Side-chain swaps in a minibinder against a bacterial hemerythrin-like protein

The binder covers a largely helical surface of a bacterial hemerythrin-like domain-containing protein, running from a glycine- and proline-rich loop across helices bearing charged and aromatic side chains. The binder has 65 residues and makes contact through two helices. All structures and binding effects described here, however plausible, are computed predictions rather than measurements.

Target sequence: MAELSFVSLLDIHKVLKELFLQHQESLLDGDLTRGAERLEEFERNLLRHIRDEEDLLLPVYVRAGAIPGGPPVLFTGEHKRMQELLAGFKQTLSSLAQTPDGRKRGILWLLDRQATFKNLMEHHDLREANILYPALDRVTSEAERREILGRCGPGSR

Starting binder: LKGIDFDLEPKEFLETYIELVELLSKAYVSGADPEVVKDVMEAIEALWKAEDEVSELRRIDYLSN

Co-folded model of the target and the binder:
Amino acid sequence: MAELSFVSLLDIHKVLKELFLQHQESLLDGDLTRGAERLEEFERNLLRHIRDEEDLLLPVYVRAGAIPGGPPVLFTGEHKRMQELLAGFKQTLSSLAQTPDGRKRGILWLLDRQATFKNLMEHHDLREANILYPALDRVTSEAERREILGRCGPGSR
Amino acid sequence: LKGIDFDLEPKEFLETYIELVELLSKAYVSGADPEVVKDVMEAIEALWKAEDEVSELRRIDYLSN
């Protein structure tokens, strides 16, 4: 009875959360090289997830009509905002790596700034879990779900 | 749309964001004029821009003292 569900994409959210924590652990260690590497890994997985949602999921989601809490422009706006914040984190890391003076205070500021990102991502992820993915299940056949979910996933096309 | 206080703490930014999302949702599902939906989204984007500016001021303060 294992019916395919778009809710399975929450596994990608778990991967993303773990990758971001590993980035933050590197910052706590003061290891900015590893911190940058972990952030790039996070970014690759996030951008793939965003691309899958915007290219594969949102066009199908419109079949569900207007759903409270689920305007499509909100999903794409939040995706854009997360990418803007991430670009800022990358710039901050580059600057900290070039200037040892004030590095600990810079890391403290960056961790504080990242609370904003984590709050946005959590709110966004809950909207996907509670609204987007269930709506996609309602407006697709199992064959459509199999095809679309087969094209989604971390690190692949 | 609500006025935005550029001295807001991060918690207050989140609370304001949630309020704007609720307003966007109500406009969207009620079939409001598309211009109203657009205006609420622009308010959200303005809030994010204000958040960036406040964050930069705090960064300077962290590093200057």

Each mutant carries swaps in the binder and is compared with the incumbent, the best design up to that point, initially the starting binder.

1. Serine 55 to isoleucine, tyrosine 62 to phenylalanine and leucine 63 to threonine give a mutant predicted to perform worse than the incumbent. Ile55 still lies against the target's Trp109 and Arg113 but loses serine's hydrogen bonds. Phe62, lacking the hydroxyl that bonded to target Asp112, shifts from Leu108 and Trp109 to Arg105, which Thr63 releases. Lost polar contacts may contribute, though no swap is isolated.

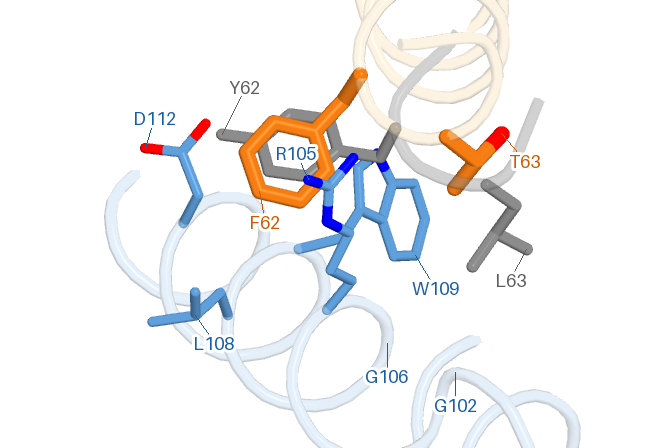
Tyrosine 62 to phenylalanine and leucine 63 to threonine near target Arg105, Trp109 and Asp112, with old side chains gray, new ones orange and target residues blue. Only one of the repeated predictions is pictured each time, with dashes for its possible hydrogen bonds; the description keeps to bonds found in a majority of the models.

2. With valine 29 to isoleucine, arginine 58 to isoleucine and arginine 59 to leucine, the predicted hold is neither firmer nor looser. Ile29 covers the same target loop residues as valine, Ala66, Ile67 and Pro68. Ile58 and Leu59 both rest on target Trp109, suggesting that its ring accepts aliphatic partners in place of arginine.

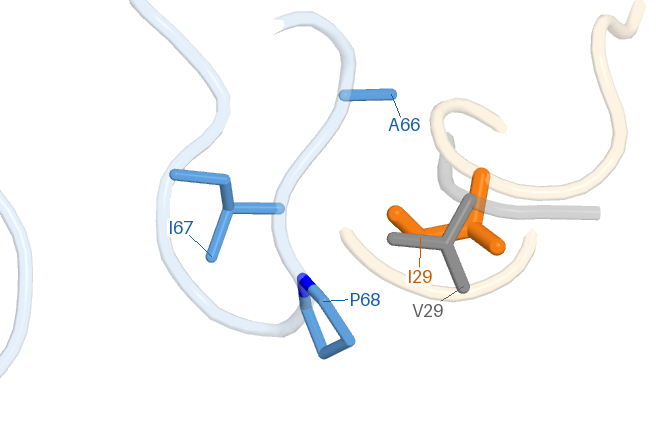
Valine 29 to isoleucine beside target Ala66, Ile67 and Pro68.

3. Modelled with glutamate 9 to leucine and tyrosine 28 to tryptophan, the binder seems no different in strength. Position 9, in a loop, stays clear of the target. Trp28 meets the target's Ala66, Pro71 and Pro72 just as tyrosine does; prolines generally pair well with either aromatic ring.

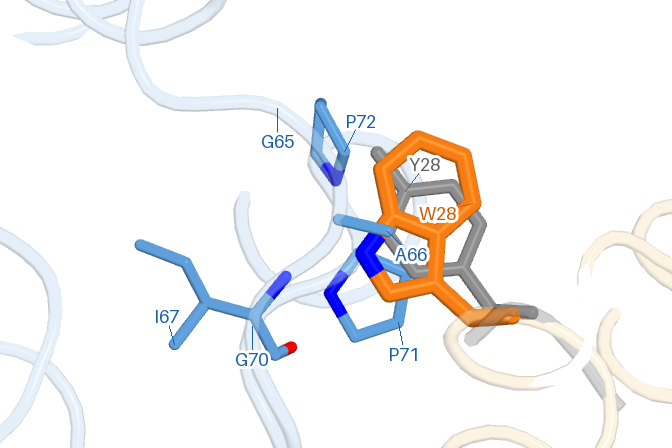
Tyrosine 28 to tryptophan beside target Ala66, Pro71 and Pro72.

4. For leucine 14 to histidine with glutamate 42 to aspartate, predicted association is on par with the incumbent's. His14 gives up leucine's contact with target Asn119, apparently at little cost. Neither acid at position 42 engages the target.

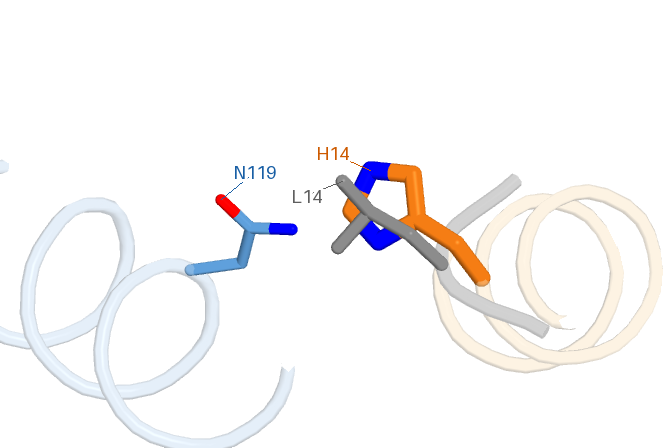
Leucine 14 to histidine near target Asn119.

5. Isoleucine 18 to valine, tyrosine 28 to tryptophan and valine 40 to isoleucine are together predicted to outperform the incumbent. Val18 retains target His123, Trp28 extends its loop contacts to target Gly70, and Ile40 is off the interface. The hydrogen bond from binder Ser25 moves from the backbone of target Gly69 to that of Pro68. The loop may fit more closely, but Trp28 brings no gain in mutant 3 and cannot take sole credit. This mutant becomes the incumbent.

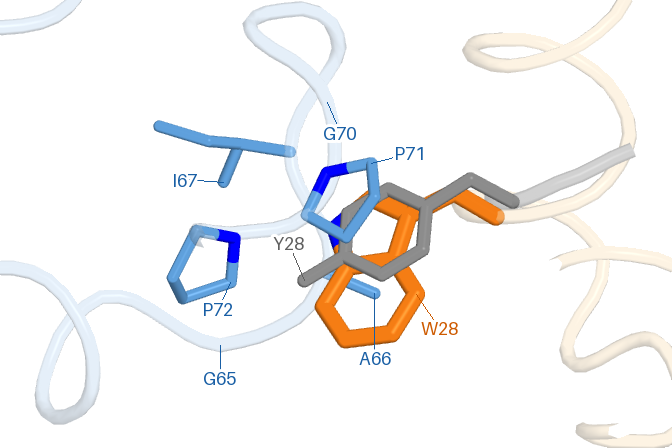
Tyrosine 28 to tryptophan beside target Ala66, Gly70, Pro71 and Pro72.

6. Proline 10 to aspartate, tryptophan 28 to tyrosine and aspartate 33 to leucine leave the computed hold about as firm as before. Asp10 loses proline's marginal contact with target Thr116, and position 33 remains unengaged. Tyr28 relinquishes target Gly70 but keeps Ala66 and both prolines, again suggesting that either ring serves.

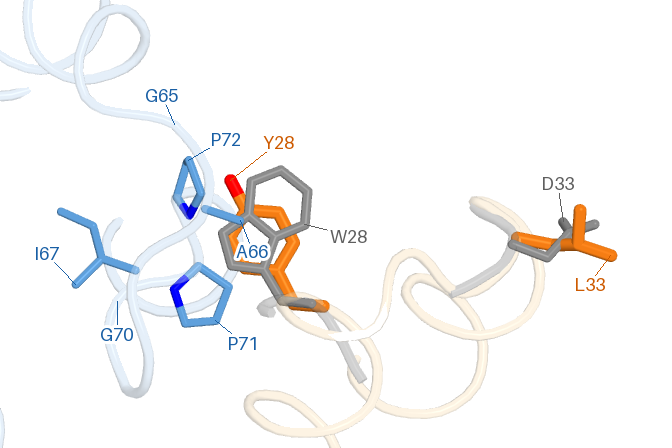
Tryptophan 28 to tyrosine and aspartate 33 to leucine, shown with target Ala66, Gly70, Pro71 and Pro72.

7. Tyrosine 17 to isoleucine with methionine 41 to tyrosine yields a seemingly weaker binder in the model. Tyr17 hydrogen-bonds to target Glu78 and lies against it and Leu120; the shorter, nonpolar isoleucine does neither. Tyr41 keeps target Val73 but trades Leu74 for Gly77, perhaps fitting less readily than flexible methionine. Either swap could be responsible.

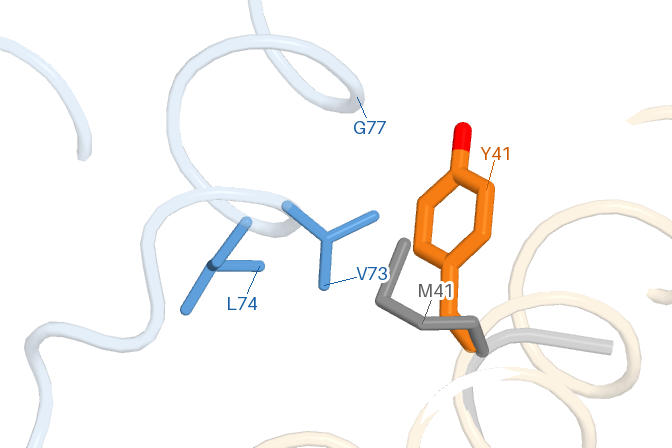
Methionine 41 to tyrosine beside target Val73, Leu74 and Gly77.

8. With valine 37 to alanine, aspartate 52 to serine and tyrosine 62 to arginine, association is predicted to be disfavored relative to the incumbent. Asp52 forms salt bridges with the target's Arg81 and Arg113, whereas serine only hydrogen-bonds to Arg81. Arg62 keeps target Trp109 and pairs with Asp112 but loses Leu108, and Ala37 no longer grazes target Pro71. The new salt bridge apparently does not offset the losses.

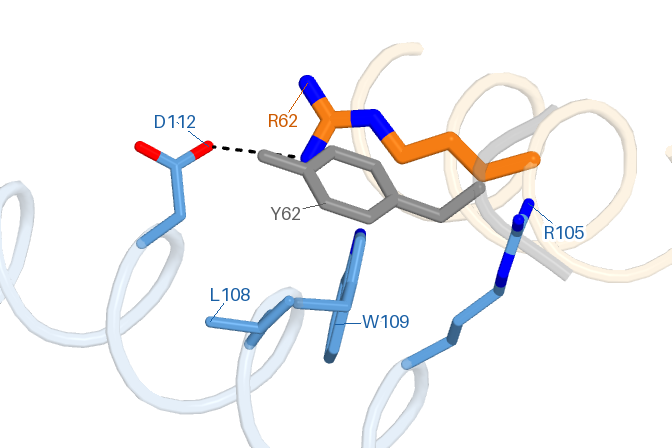
Tyrosine 62 to arginine among target Arg105, Leu108, Trp109 and Asp112.

9. The mutant carrying aspartate 52 to glutamate and arginine 59 to glycine is predicted to perform far worse than the incumbent. Glu52 conserves the charge but bridges only to target Arg81, abandoning Arg113. Gly59 leaves little against target Trp109 and may also destabilize the binder's second helix. The two effects cannot be separated.

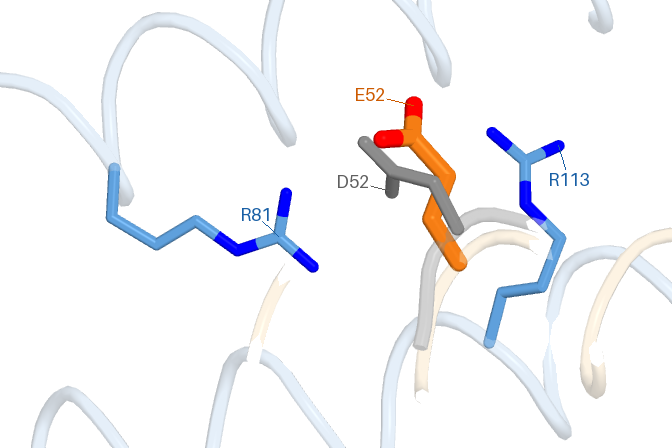
Aspartate 52 to glutamate beside target Arg81 and Arg113.

10. After leucine 14 to arginine, leucine 24 to phenylalanine and arginine 58 to lysine, the expected hold is essentially unchanged. Arg14 still meets target Asn119, Phe24 takes over leucine's contacts with target Pro71 and Leu74, and Lys58, like arginine, only brushes target Trp109. The nonpolar patch at position 24 seems to admit a larger side chain without rewarding it.

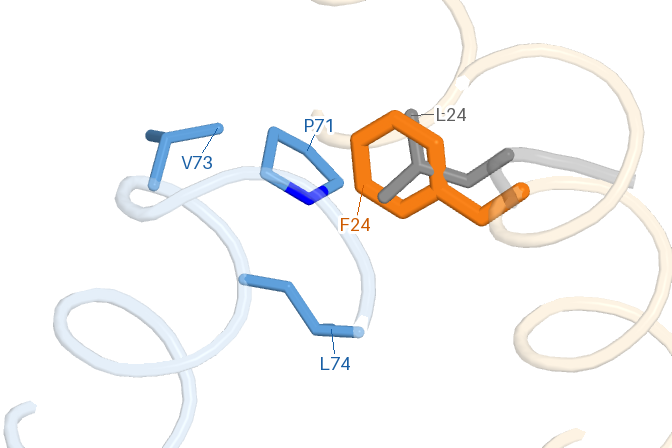
Leucine 24 to phenylalanine beside target Pro71, Val73 and Leu74.

11. Valine 18 to glutamine, glutamate 51 to glycine and serine 55 to glutamate produce an apparently weaker binder in the model. Gln18 scarcely reaches target His123, and Gly51 forfeits salt bridges to target Arg81 and Arg113. Glu55 lies against Arg113 but, despite its charge, forms no salt bridge and loses serine's hydrogen bond. Poorer pairing with these arginines is a plausible cause.

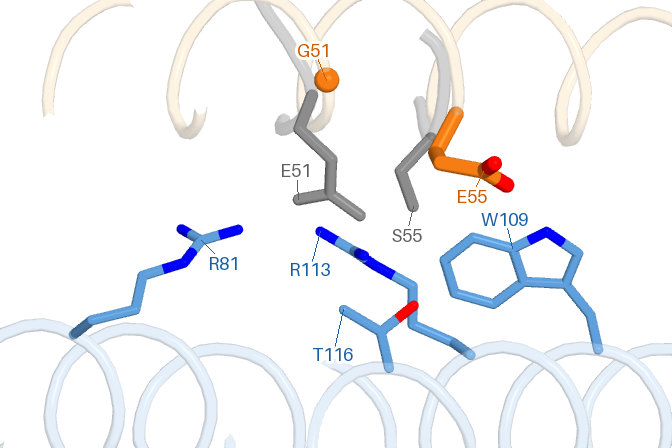
Serine 55 to glutamate and glutamate 51 to glycine near target Arg81 and Arg113.

12. For leucine 14 to histidine with leucine 47 to asparagine, predicted association is favored over the incumbent's. His14 touches target Asn119, as leucine does, and position 47 has no lasting contact before or after. Binder Tyr17, however, now lies against target His123 and hydrogen-bonds to it. The benefit may be indirect, since the swapped residues' own contacts do not explain it and His14 brings no gain in mutant 4. This mutant becomes the incumbent.

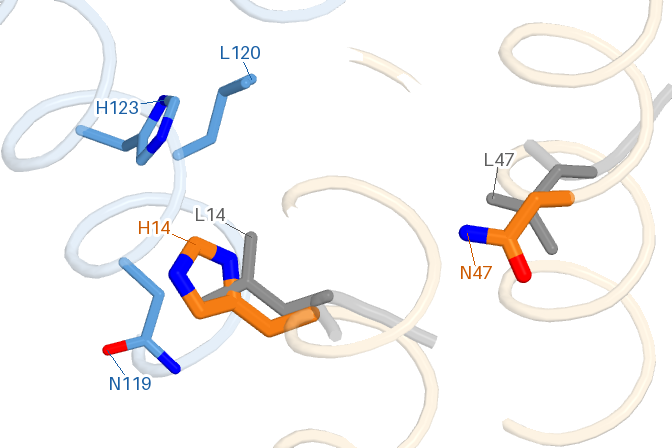
Leucine 14 to histidine and leucine 47 to asparagine, shown with target Asn119, Leu120 and His123.

13. Glutamate 9 to leucine with leucine 63 to lysine is predicted to perform on a par with the incumbent. Position 9 again stays away from the target. Lys63 drops leucine's contact with the like-charged target Arg105, so that contact appears dispensable.

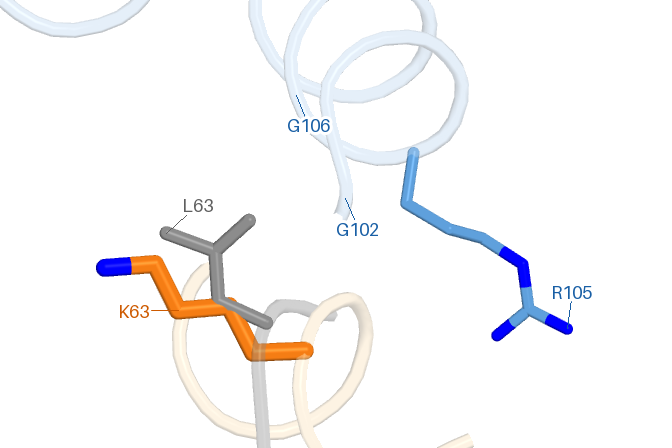
Leucine 63 to lysine near target Gly102, Arg105 and Gly106.

14. Tyrosine 17 to leucine and methionine 41 to phenylalanine loosen the predicted hold. Leu17 loses tyrosine's hydrogen bonds to the target's Glu78, His123 and Arg127, along with its contact with Leu120. Phe41 exchanges target Leu74 for Gly77. As in mutant 7, an aliphatic residue at 17 accompanies an aromatic one at 41, so the cost remains unassigned.

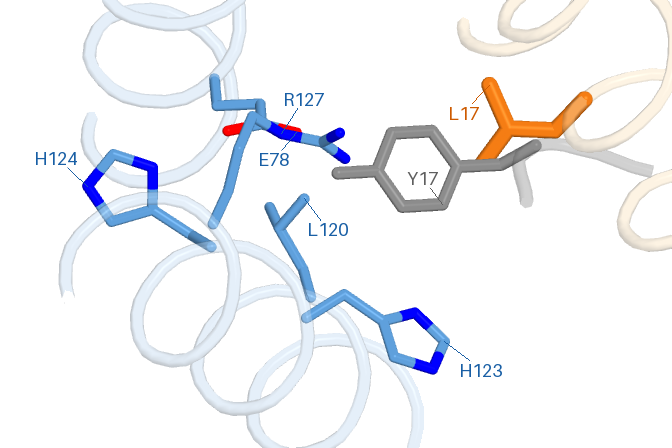
Tyrosine 17 to leucine among target Glu78, Leu120, His123 and Arg127.

15. Modelled with aspartate 52 to glutamine and asparagine 65 to serine, the binder seems neither stronger nor weaker. Gln52 replaces the salt bridges with hydrogen bonds to both target Arg81 and Arg113, and binder Glu51 regains a salt bridge to Arg113. Position 65 only skims target Arg105 in either form. Read with mutants 8 and 9, this suggests that reaching both arginines matters more than charge at position 52.

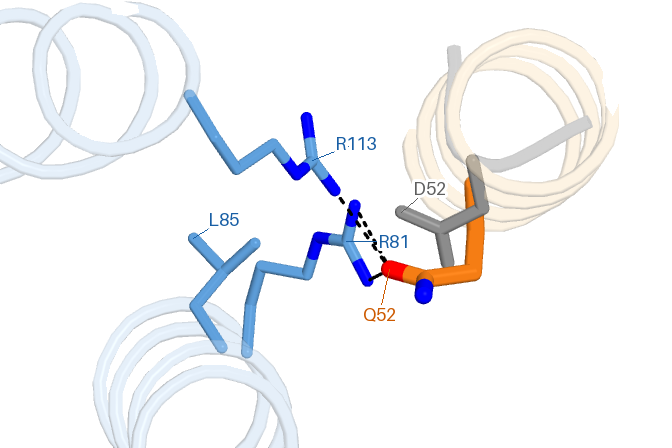
Aspartate 52 to glutamine beside target Arg81 and Arg113.

16. With proline 10 to histidine, serine 25 to phenylalanine and tryptophan 48 to histidine, predicted association is heavily disfavored. His10 gains hydrogen bonds to target Asp112 and Thr116. Phe25 trades serine's bond to the target Pro68 backbone for contact with Gly69, Gly70, Leu74, Arg127 and Ile131, while binder Val29 loses the loop. The smaller His48 keeps target Arg81 but uncovers Gly77 and Glu78. Crowding at the loop or reduced coverage at position 48 may outweigh the new contacts.

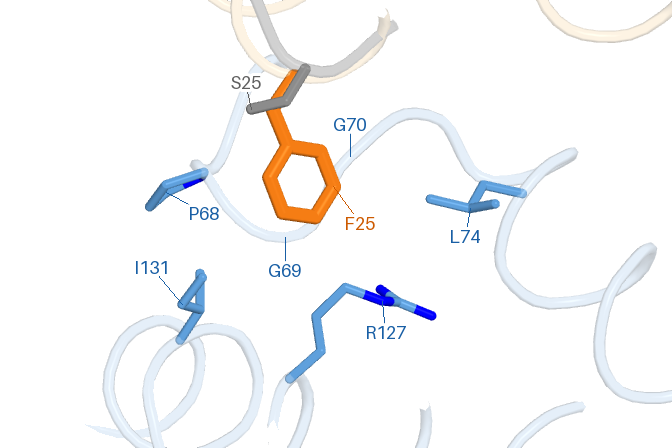
Serine 25 to phenylalanine among target Pro68, Gly69, Gly70, Leu74, Arg127 and Ile131.

The best design overall is mutant 12, which carries His14, Val18, Trp28, Ile40 and Asn47. It is predicted to bind far better than the starting binder, with a confidently modelled interface.

Final binder: LKGIDFDLEPKEFHETYVELVELLSKAWVSGADPEVVKDIMEAIEANWKAEDEVSELRRIDYLSN

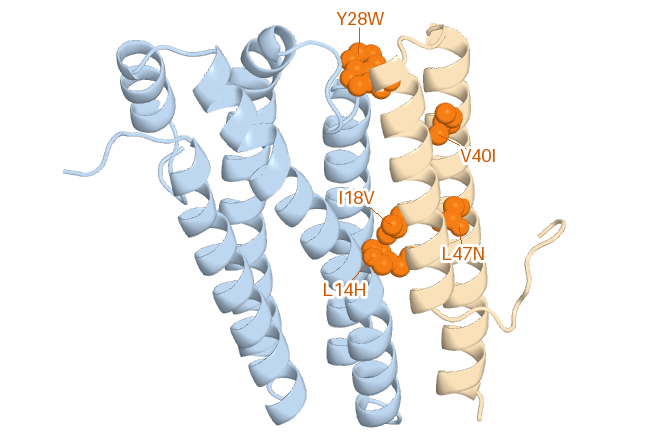
The final complex, with the target pale blue, the binder pale orange and side chains that differ from the start as orange spheres.

Because every mutant combines swaps, preferences at single positions are inferences. On the binder's first helix, the predictions favor tyrosine at 17, whose ring and hydroxyl suit the target's Glu78, Leu120, His123 and Arg127, and a small nonpolar residue at 18 against His123. The target's loop and adjoining Leu74 suit leucine or phenylalanine at binder position 24, a small hydrogen-bond donor at 25, an aromatic ring at 28 and a branched aliphatic residue at 29.

On the second helix, they favor methionine at 41 against target Val73 and Leu74, and tryptophan at 48 over Gly77, Glu78 and Arg81. The target's Arg81 and Arg113 are best served by binder Glu51, Ser55 and a residue at 52 that reaches both, either aspartate or glutamine. Target Trp109 suits arginine or leucine at binder position 59 and tyrosine at 62.

The predictions disfavor combinations that put glycine at 51 or 59, remove hydrogen bonds at 55, lose target Arg113 from position 52, pair an aliphatic 17 with an aromatic 41, or enlarge 25 while shrinking 48.